# Nanobody substitutions against a Corynebacterium DUF6457 protein

A lone histidine supplies the only aromatic side chain in one helical patch of the DUF6457 domain-containing protein from Corynebacterium. Small, aliphatic and polar residues surround it, and several glutamates lie further out. This protein was the target for a 123-residue nanobody.

Target sequence: MNARKDENLASAHTWLTTAATSLDLEPSLVNDLMRDILDLTRDVAHGPSRPAAPVTAFLLGLAVGRETSDAEETVALTKSQVHALQAMLKEMS

Starting nanobody: QVQLVETGGGLVQAGGSLRLSCAASGSTDILVFMGWFRQAPGKEREFVATILDYGDRTYYADSVKGRFTISRDNGKNMVYLQMHSLKPEDTAIYYCAASRPASPRDAERVTYWGQGTQVTVSS

Co-folded model of the target and the binder:
Amino acid sequence: MNARKDENLASAHTWLTTAATSLDLEPSLVNDLMRDILDLTRDVAHGPSRPAAPVTAFLLGLAVGRETSDAEETVALTKSQVHALQAMLKEMS
Amino acid sequence: QVQLVETGGGLVQAGGSLRLSCAASGSTDILVFMGWFRQAPGKEREFVATILDYGDRTYYADSVKGRFTISRDNGKNMVYLQMHSLKPEDTAIYYCAASRPASPRDAERVTYWGQGTQVTVSS
């Protein structure tokens, strides 16, 4: 099933690049953040609940977006927030 | 719960150097920023420098750029403020600060404060 997982990630990357461009965001954000966001949403789904996972990602995007419009800073802040939220999930278990 | 303890303050002549240290303990993995604020007599607490827990991205107040350097160890348990070319106007209580918000250049968004360490720069 690793090949199917790899195909799904490549397909997701293609869609996300299209979406980023449509939203007037740098497509490089997808390469830089996709793994981090996938890991976070997986941890949320296995912790608090599956419905919380996509909403957590949305809230994180809002929080970072209000602080900066610079792509490099967006990547740095997002990675920091992902790490912090993952730490919070560990403390809750 | 996070506890912050500052060390390294003292009296120094203008043009001199000091290095402040901040030791963090407790649930430090939930922190996004660690950094320094300062409060001079009769003034409000002001932003000095902050560093992200992920990567080497640092932020400085304009008044200290080129003179102060913030750094941390890899474990996020220690943050340092190396101060060079100190001026009498740098005289203040320096507070270690830690926060979960994305960009806490505002004291009202800081979650945890240290007790502060006095830095006095004589002319």

Structures and binding effects alike came from a model's predictions, and none was measured. Numbering runs sequentially along each chain, without an antibody scheme. A script chose the substitutions, and each variant was compared with its parent, the best design up to then. The starting nanobody could not be placed reliably on the target.

## D29→S + S103→R

Predicted affinity was essentially unchanged with D29→S in CDR1 and S103→R in CDR3. Neither parent nor variant had a dependable binding mode, and the starting design was retained.

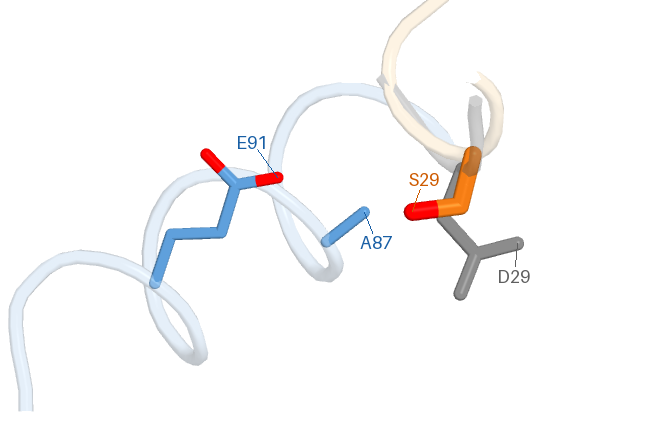
D29→S near target A87 and E91, with the old side chain gray, the new one orange and target residues blue. Here and below, any dashes link polar atoms that lie close in one sampled model; a bond that most other predictions lack is treated as absent in the text.

## L52→Y + Y59→L

L52→Y + Y59→L, both in CDR2, scored below the parent. The aliphatic and aromatic side chains traded places, but with both complexes uncertain, no contact could explain the decline.

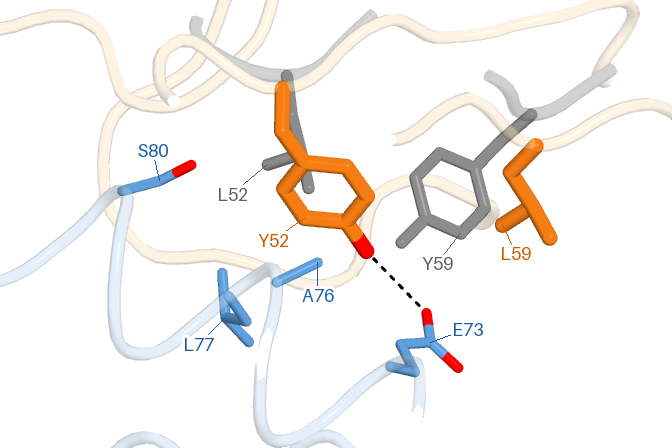
L52→Y + Y59→L beside target E73, A76, L77 and S80.

## V32→S + D106→S

V32→S in CDR1 with D106→S in CDR3 gave a large predicted gain and became the parent. A well-defined complex appeared, in which binder S32 hydrogen-bonded to target S80 through both backbone and side chain. Binder S106 had no consistent partner. That pointed toward position 32, although this pair could not separate the two contributions.

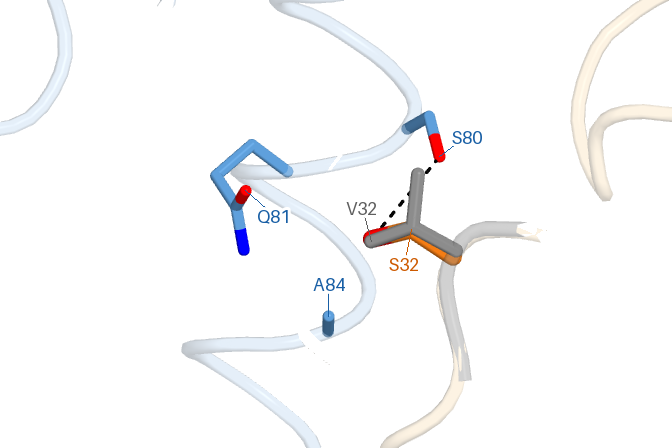
V32→S with target S80, Q81 and A84.

## L31→A

L31→A in CDR1 sharply decreased predicted affinity. The leucine had only grazed target A84, and alanine made no lasting contact. The other losses lay in CDR3: binder A102's backbone hydrogen bond to target Q81, binder R105's salt bridge to target E73, and binder R109's packing against target R66. This suggested an indirect effect on how the loops sat in this parent.

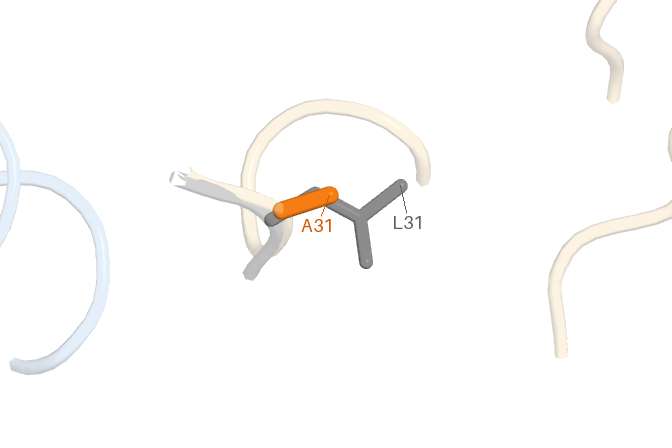
L31→A, with no target residue close enough to draw.

## L31→Y + S103→Y

L31→Y + S103→Y scored far below the parent, and the binding mode became uncertain. Binder L31 had been peripheral, whereas S103 had hydrogen-bonded to target E67. Tyrosine carries its hydroxyl much further out than serine, so that bond may have been hard to keep, but either ring could have caused crowding.

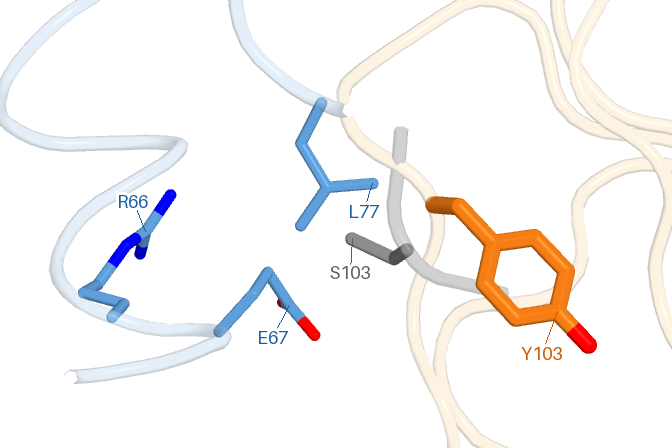
S103→Y near target R66, E67 and L77.

## I30→E + L52→V

The predicted effect of I30→E + L52→V was strongly negative, with no reliable complex remaining. In CDR1, I30 had lain against target A87, M88 and E91, while L52 in CDR2 had covered target A76 and L77. Glutamate brought charge to a largely nonpolar patch beside another acid, and valine shortened a hydrophobic contact. Either could have been costly.

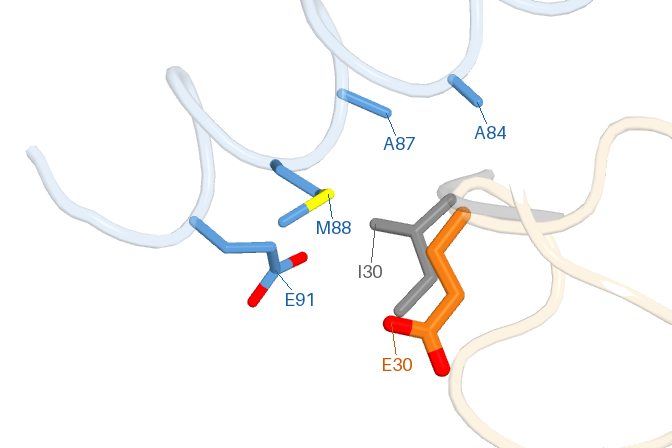
I30→E facing target A84, A87, M88 and E91.

## Y59→N

Y59→N alone produced a large predicted loss. The binder's tyrosine had both rested against target E73 and hydrogen-bonded to it, and the variant had no settled position. Asparagine can donate hydrogen bonds too, but probably lacked the necessary reach and packing surface.

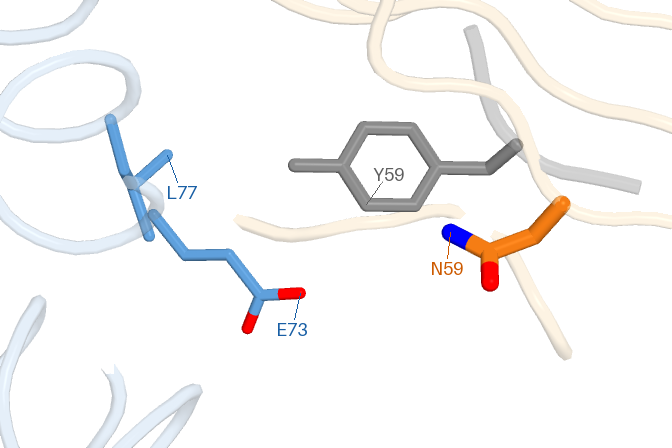
Y59→N with target E73 and L77.

## L52→I + R109→F

Predicted affinity was much lower with L52→I + R109→F, and the model could no longer place the nanobody. In CDR3, R109 had formed a salt bridge with target E67 and lain along target R66 despite their like charges. Phenylalanine could not supply that bridge. Isoleucine also moved the branch point of the side chain facing target A76 and L77, so the cause remained ambiguous.

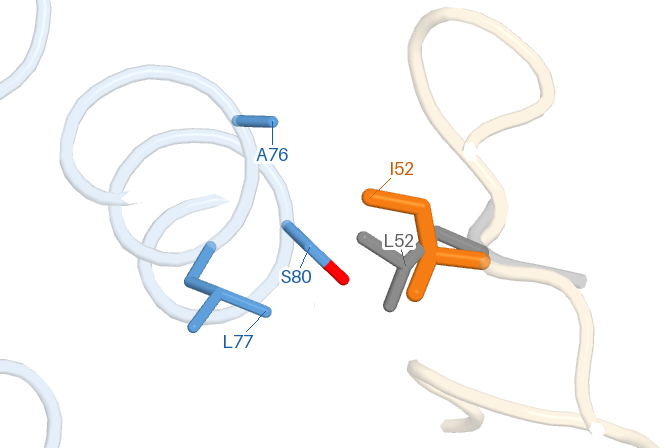
L52→I beside target A76, L77 and S80.

## S27→D

S27→D in CDR1 greatly decreased predicted affinity and left the complex ill-defined. The serine had hydrogen-bonded to target E91. Aspartate replaced a donor with a negative charge, a poor partner for a carboxylate.

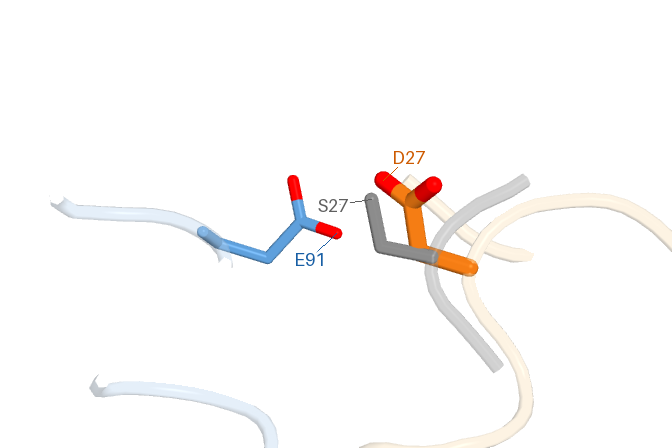
S27→D near target E91.

## S27→I

S27→I also scored far below the parent, again without a dependable binding mode. Isoleucine added no charge, so repulsion could not explain both results at this position. The likelier common cause was losing a small hydroxyl able to bond to target E91.

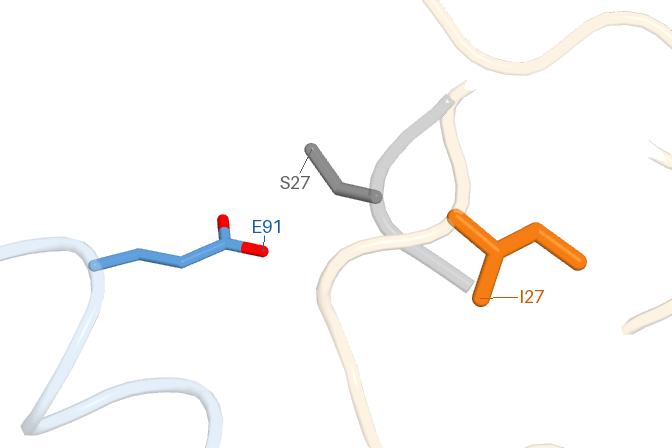
S27→I near target E91, with the variant overlaid on the earlier design's pose.

## D53→T

With D53→T in CDR2, predicted affinity increased greatly, and this variant became the parent. The aspartate had sat against target S80 and hydrogen-bonded to it and to target H83; threonine only brushed S80. Binder S32 also lost its side-chain bond to S80, keeping the backbone one.

In exchange, binder Y54 settled against target H83 and binder S103 against target E67. Removing a carboxylate that was costly to bury may have let the surfaces fit more closely, outweighing the lost hydrogen bonds.

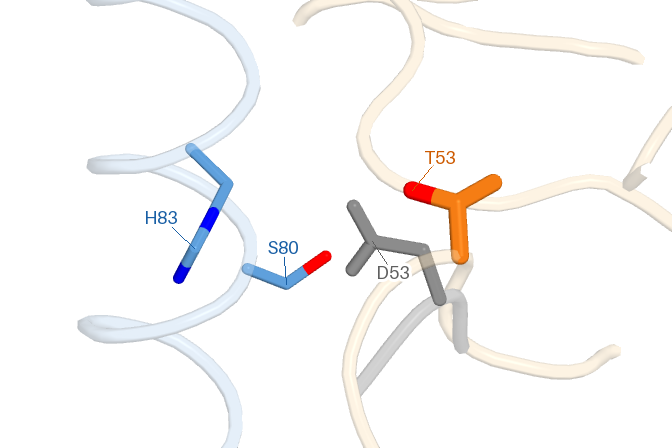
D53→T with target S80 and H83.

## L31→M + S103→L

L31→M + S103→L brought a large predicted loss. Methionine gave up the faint contact with target A84, and leucine, unable to keep serine's hydrogen bond, scarcely reached target E67. Binder F33 gained packing against target L77, but binder S27 lost its bond to target E91, and binder S32 and R100 lost backbone bonds to target S80 and Q81, respectively. Neither substitution could be singled out for such widespread loosening.

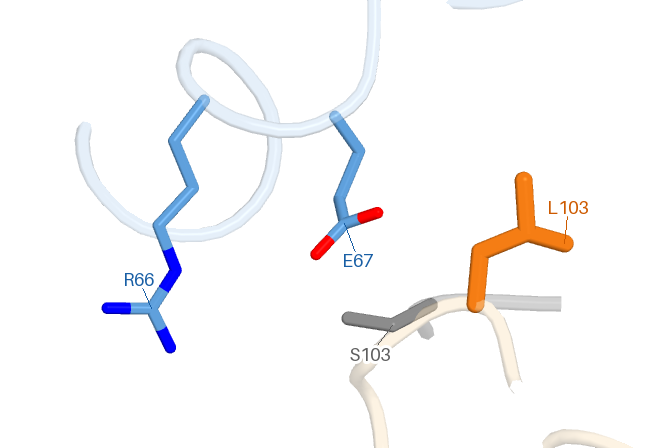
S103→L near target R66 and E67.

## L52→Y + Y54→G

The predicted effect of L52→Y + Y54→G was strongly negative, and the placement became unreliable. Together these CDR2 residues had covered a stretch of target helix, L52 over A76, L77 and S80, and Y54 over K79, S80 and H83. Glycine removed a broad packing surface, while tyrosine may have overfilled the leucine's space.

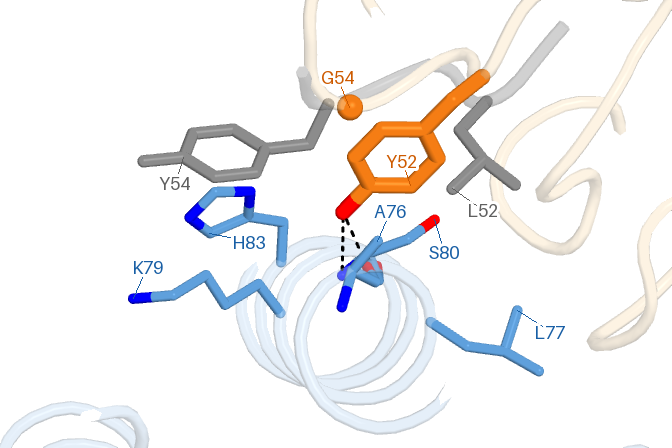
L52→Y + Y54→G along target A76, L77, K79, S80 and H83.

## P104→V

P104→V in CDR3 scored well below the parent, by a large margin. Proline had nestled against target L77, whereas valine met L77 and E67 only glancingly, and neighboring binder S103 lost its packing against E67. Both residues are nonpolar, so proline's shape and backbone constraint were probably what mattered.

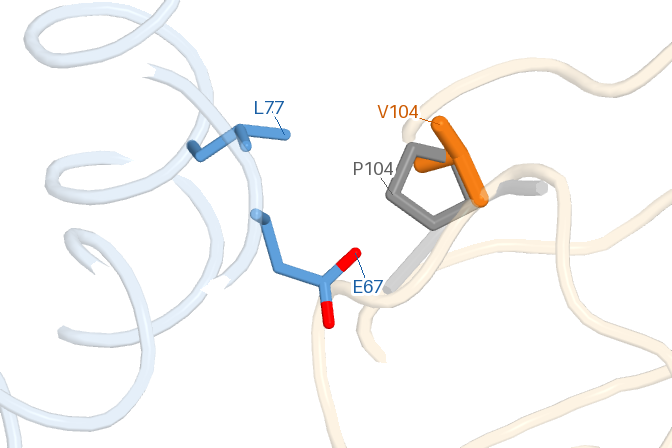
P104→V with target E67 and L77.

## L52→D + Y59→F

Predicted affinity fell steeply with L52→D + Y59→F, and the nanobody shifted. Aspartate held none of leucine's contacts with target A76, L77 and S80. Phenylalanine lay against target E72, E73 and A76 but lacked the hydroxyl that had bonded to E73.

Binder S32 gained hydrogen bonds to target S80 and Q81, and binder F33 reached target A76. However, binder S27 let go of target E91, and binder I30 left target A87 and M88. The new contacts apparently could not repay those losses.

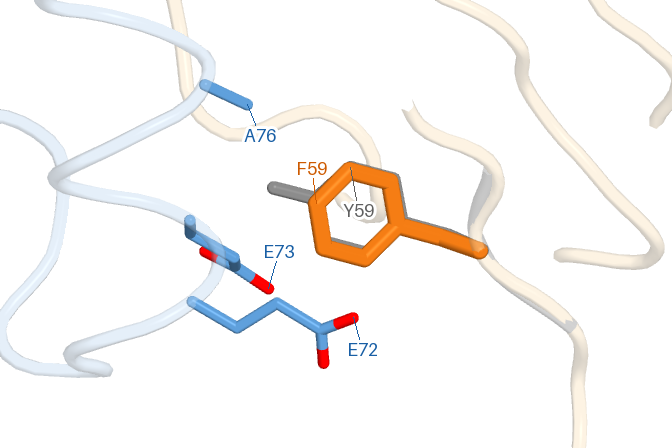
Y59→F near target E72, E73 and A76, with the old binder overlaid on the new pose.

## R109→K

The predicted effect of R109→K was negative. Lysine kept the positive charge yet made only marginal contact with target E67, losing both the salt bridge and the packing against target R66. Arginine's longer reach and flat guanidinium group seemed to count beyond charge alone.

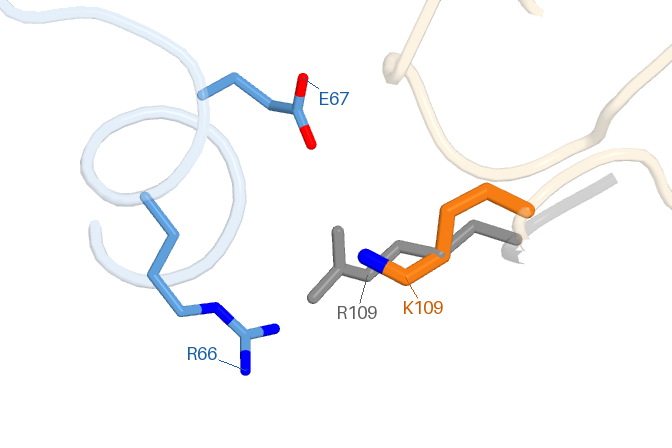
R109→K beside target R66 and E67.

## S32→V

S32→V, restoring the starting residue, caused a large predicted loss and left no trustworthy complex. This isolated position 32, since binder S106 stayed in place. In this parent, serine bonded to target S80 only through the backbone, so branched valine may simply have been too bulky for that close approach.

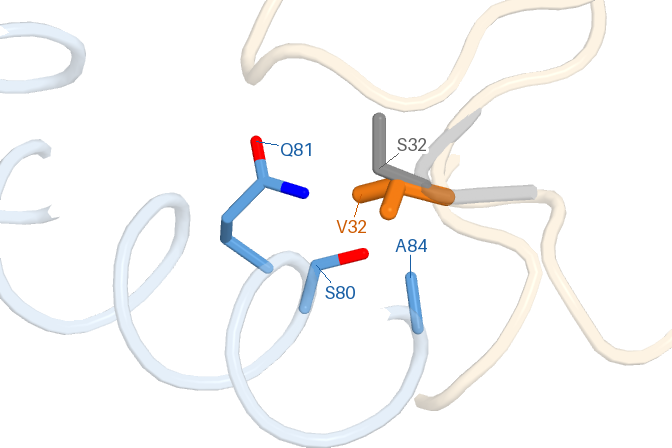
S32→V near target S80, Q81 and A84, with the variant overlaid on the earlier design's pose.

## L31→A + P101→V

L31→A with P101→V in CDR3 gave a predicted gain and was carried forward. The contacts did not explain it: before and after, binder position 31 just skimmed target A84, and position 101 target R66 and Q81. L31→A alone had scored far below an earlier parent, so its effect may have depended on V101, T53 or both. P101→V was never tried alone.

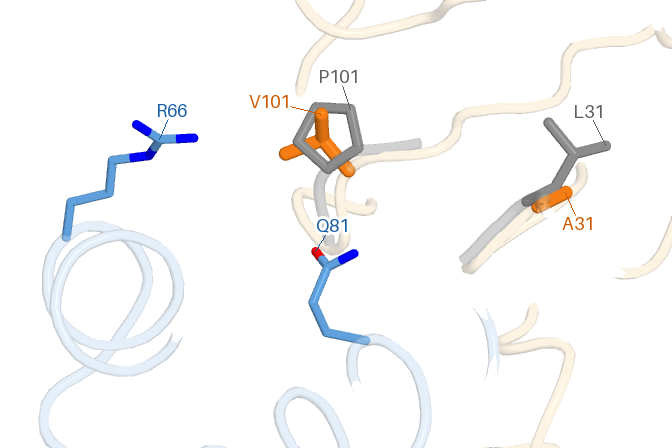
P101→V + L31→A with target R66 and Q81.

## S32→P + R109→E

Predicted affinity was far lower with S32→P + R109→E, and the binding mode was no longer defined. Proline constrained the backbone and removed its amide hydrogen where serine had bonded to and rested against target S80. Glutamate put a negative charge where arginine had paired with target E67. Either might have sufficed.

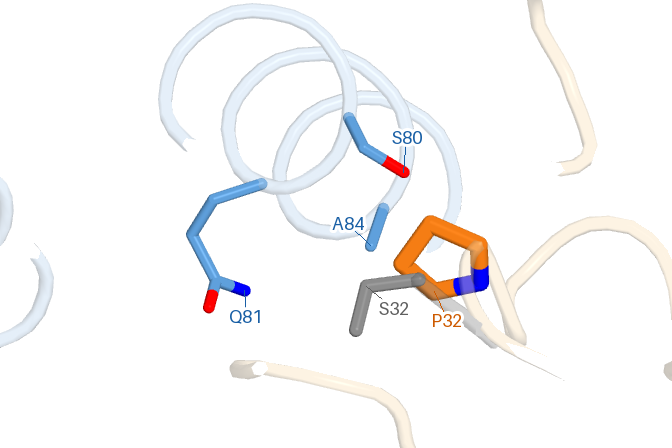
S32→P near target S80, Q81 and A84, with the variant overlaid on the earlier design's pose.

## The final design

The best design combined L31→A + V32→S + D53→T + P101→V + D106→S. It scored far above the start and had a confidently modelled interface.

Final nanobody: QVQLVETGGGLVQAGGSLRLSCAASGSTDIASFMGWFRQAPGKEREFVATILTYGDRTYYADSVKGRFTISRDNGKNMVYLQMHSLKPEDTAIYYCAASRVASPRSAERVTYWGQGTQVTVSS

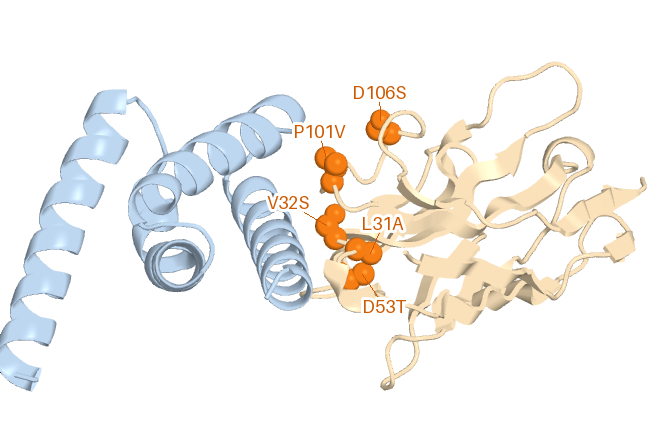
The final complex, with the target pale blue, the binder pale orange and side chains that differ from the start as orange spheres.

## What the target asked of a binder

At the center, the predictions favored a small serine at binder position 32 against target S80, and neutral threonine over aspartate at 53. Around these, binder L52 and P104 met target L77, Y54 covered target K79, S80 and H83, and I30 covered target A87 and M88. The backbones of binder R100 and A102 bonded to target Q81. Support for I30, L52, Y54 and S103 was less direct, because they changed only in pairs.

At the acidic edges, the predictions favored hydrogen-bond donors and cations of suitable length: binder S27 for target E91, Y59 and R105 for target E73, and S103 and R109 for target E67. They argued against placing acids opposite these glutamates, removing the hydroxyls, shortening the side chains at 59 or 109, or putting valine at 32 or 104. Even lightly contacting positions such as 31 were best judged in the context of their parent.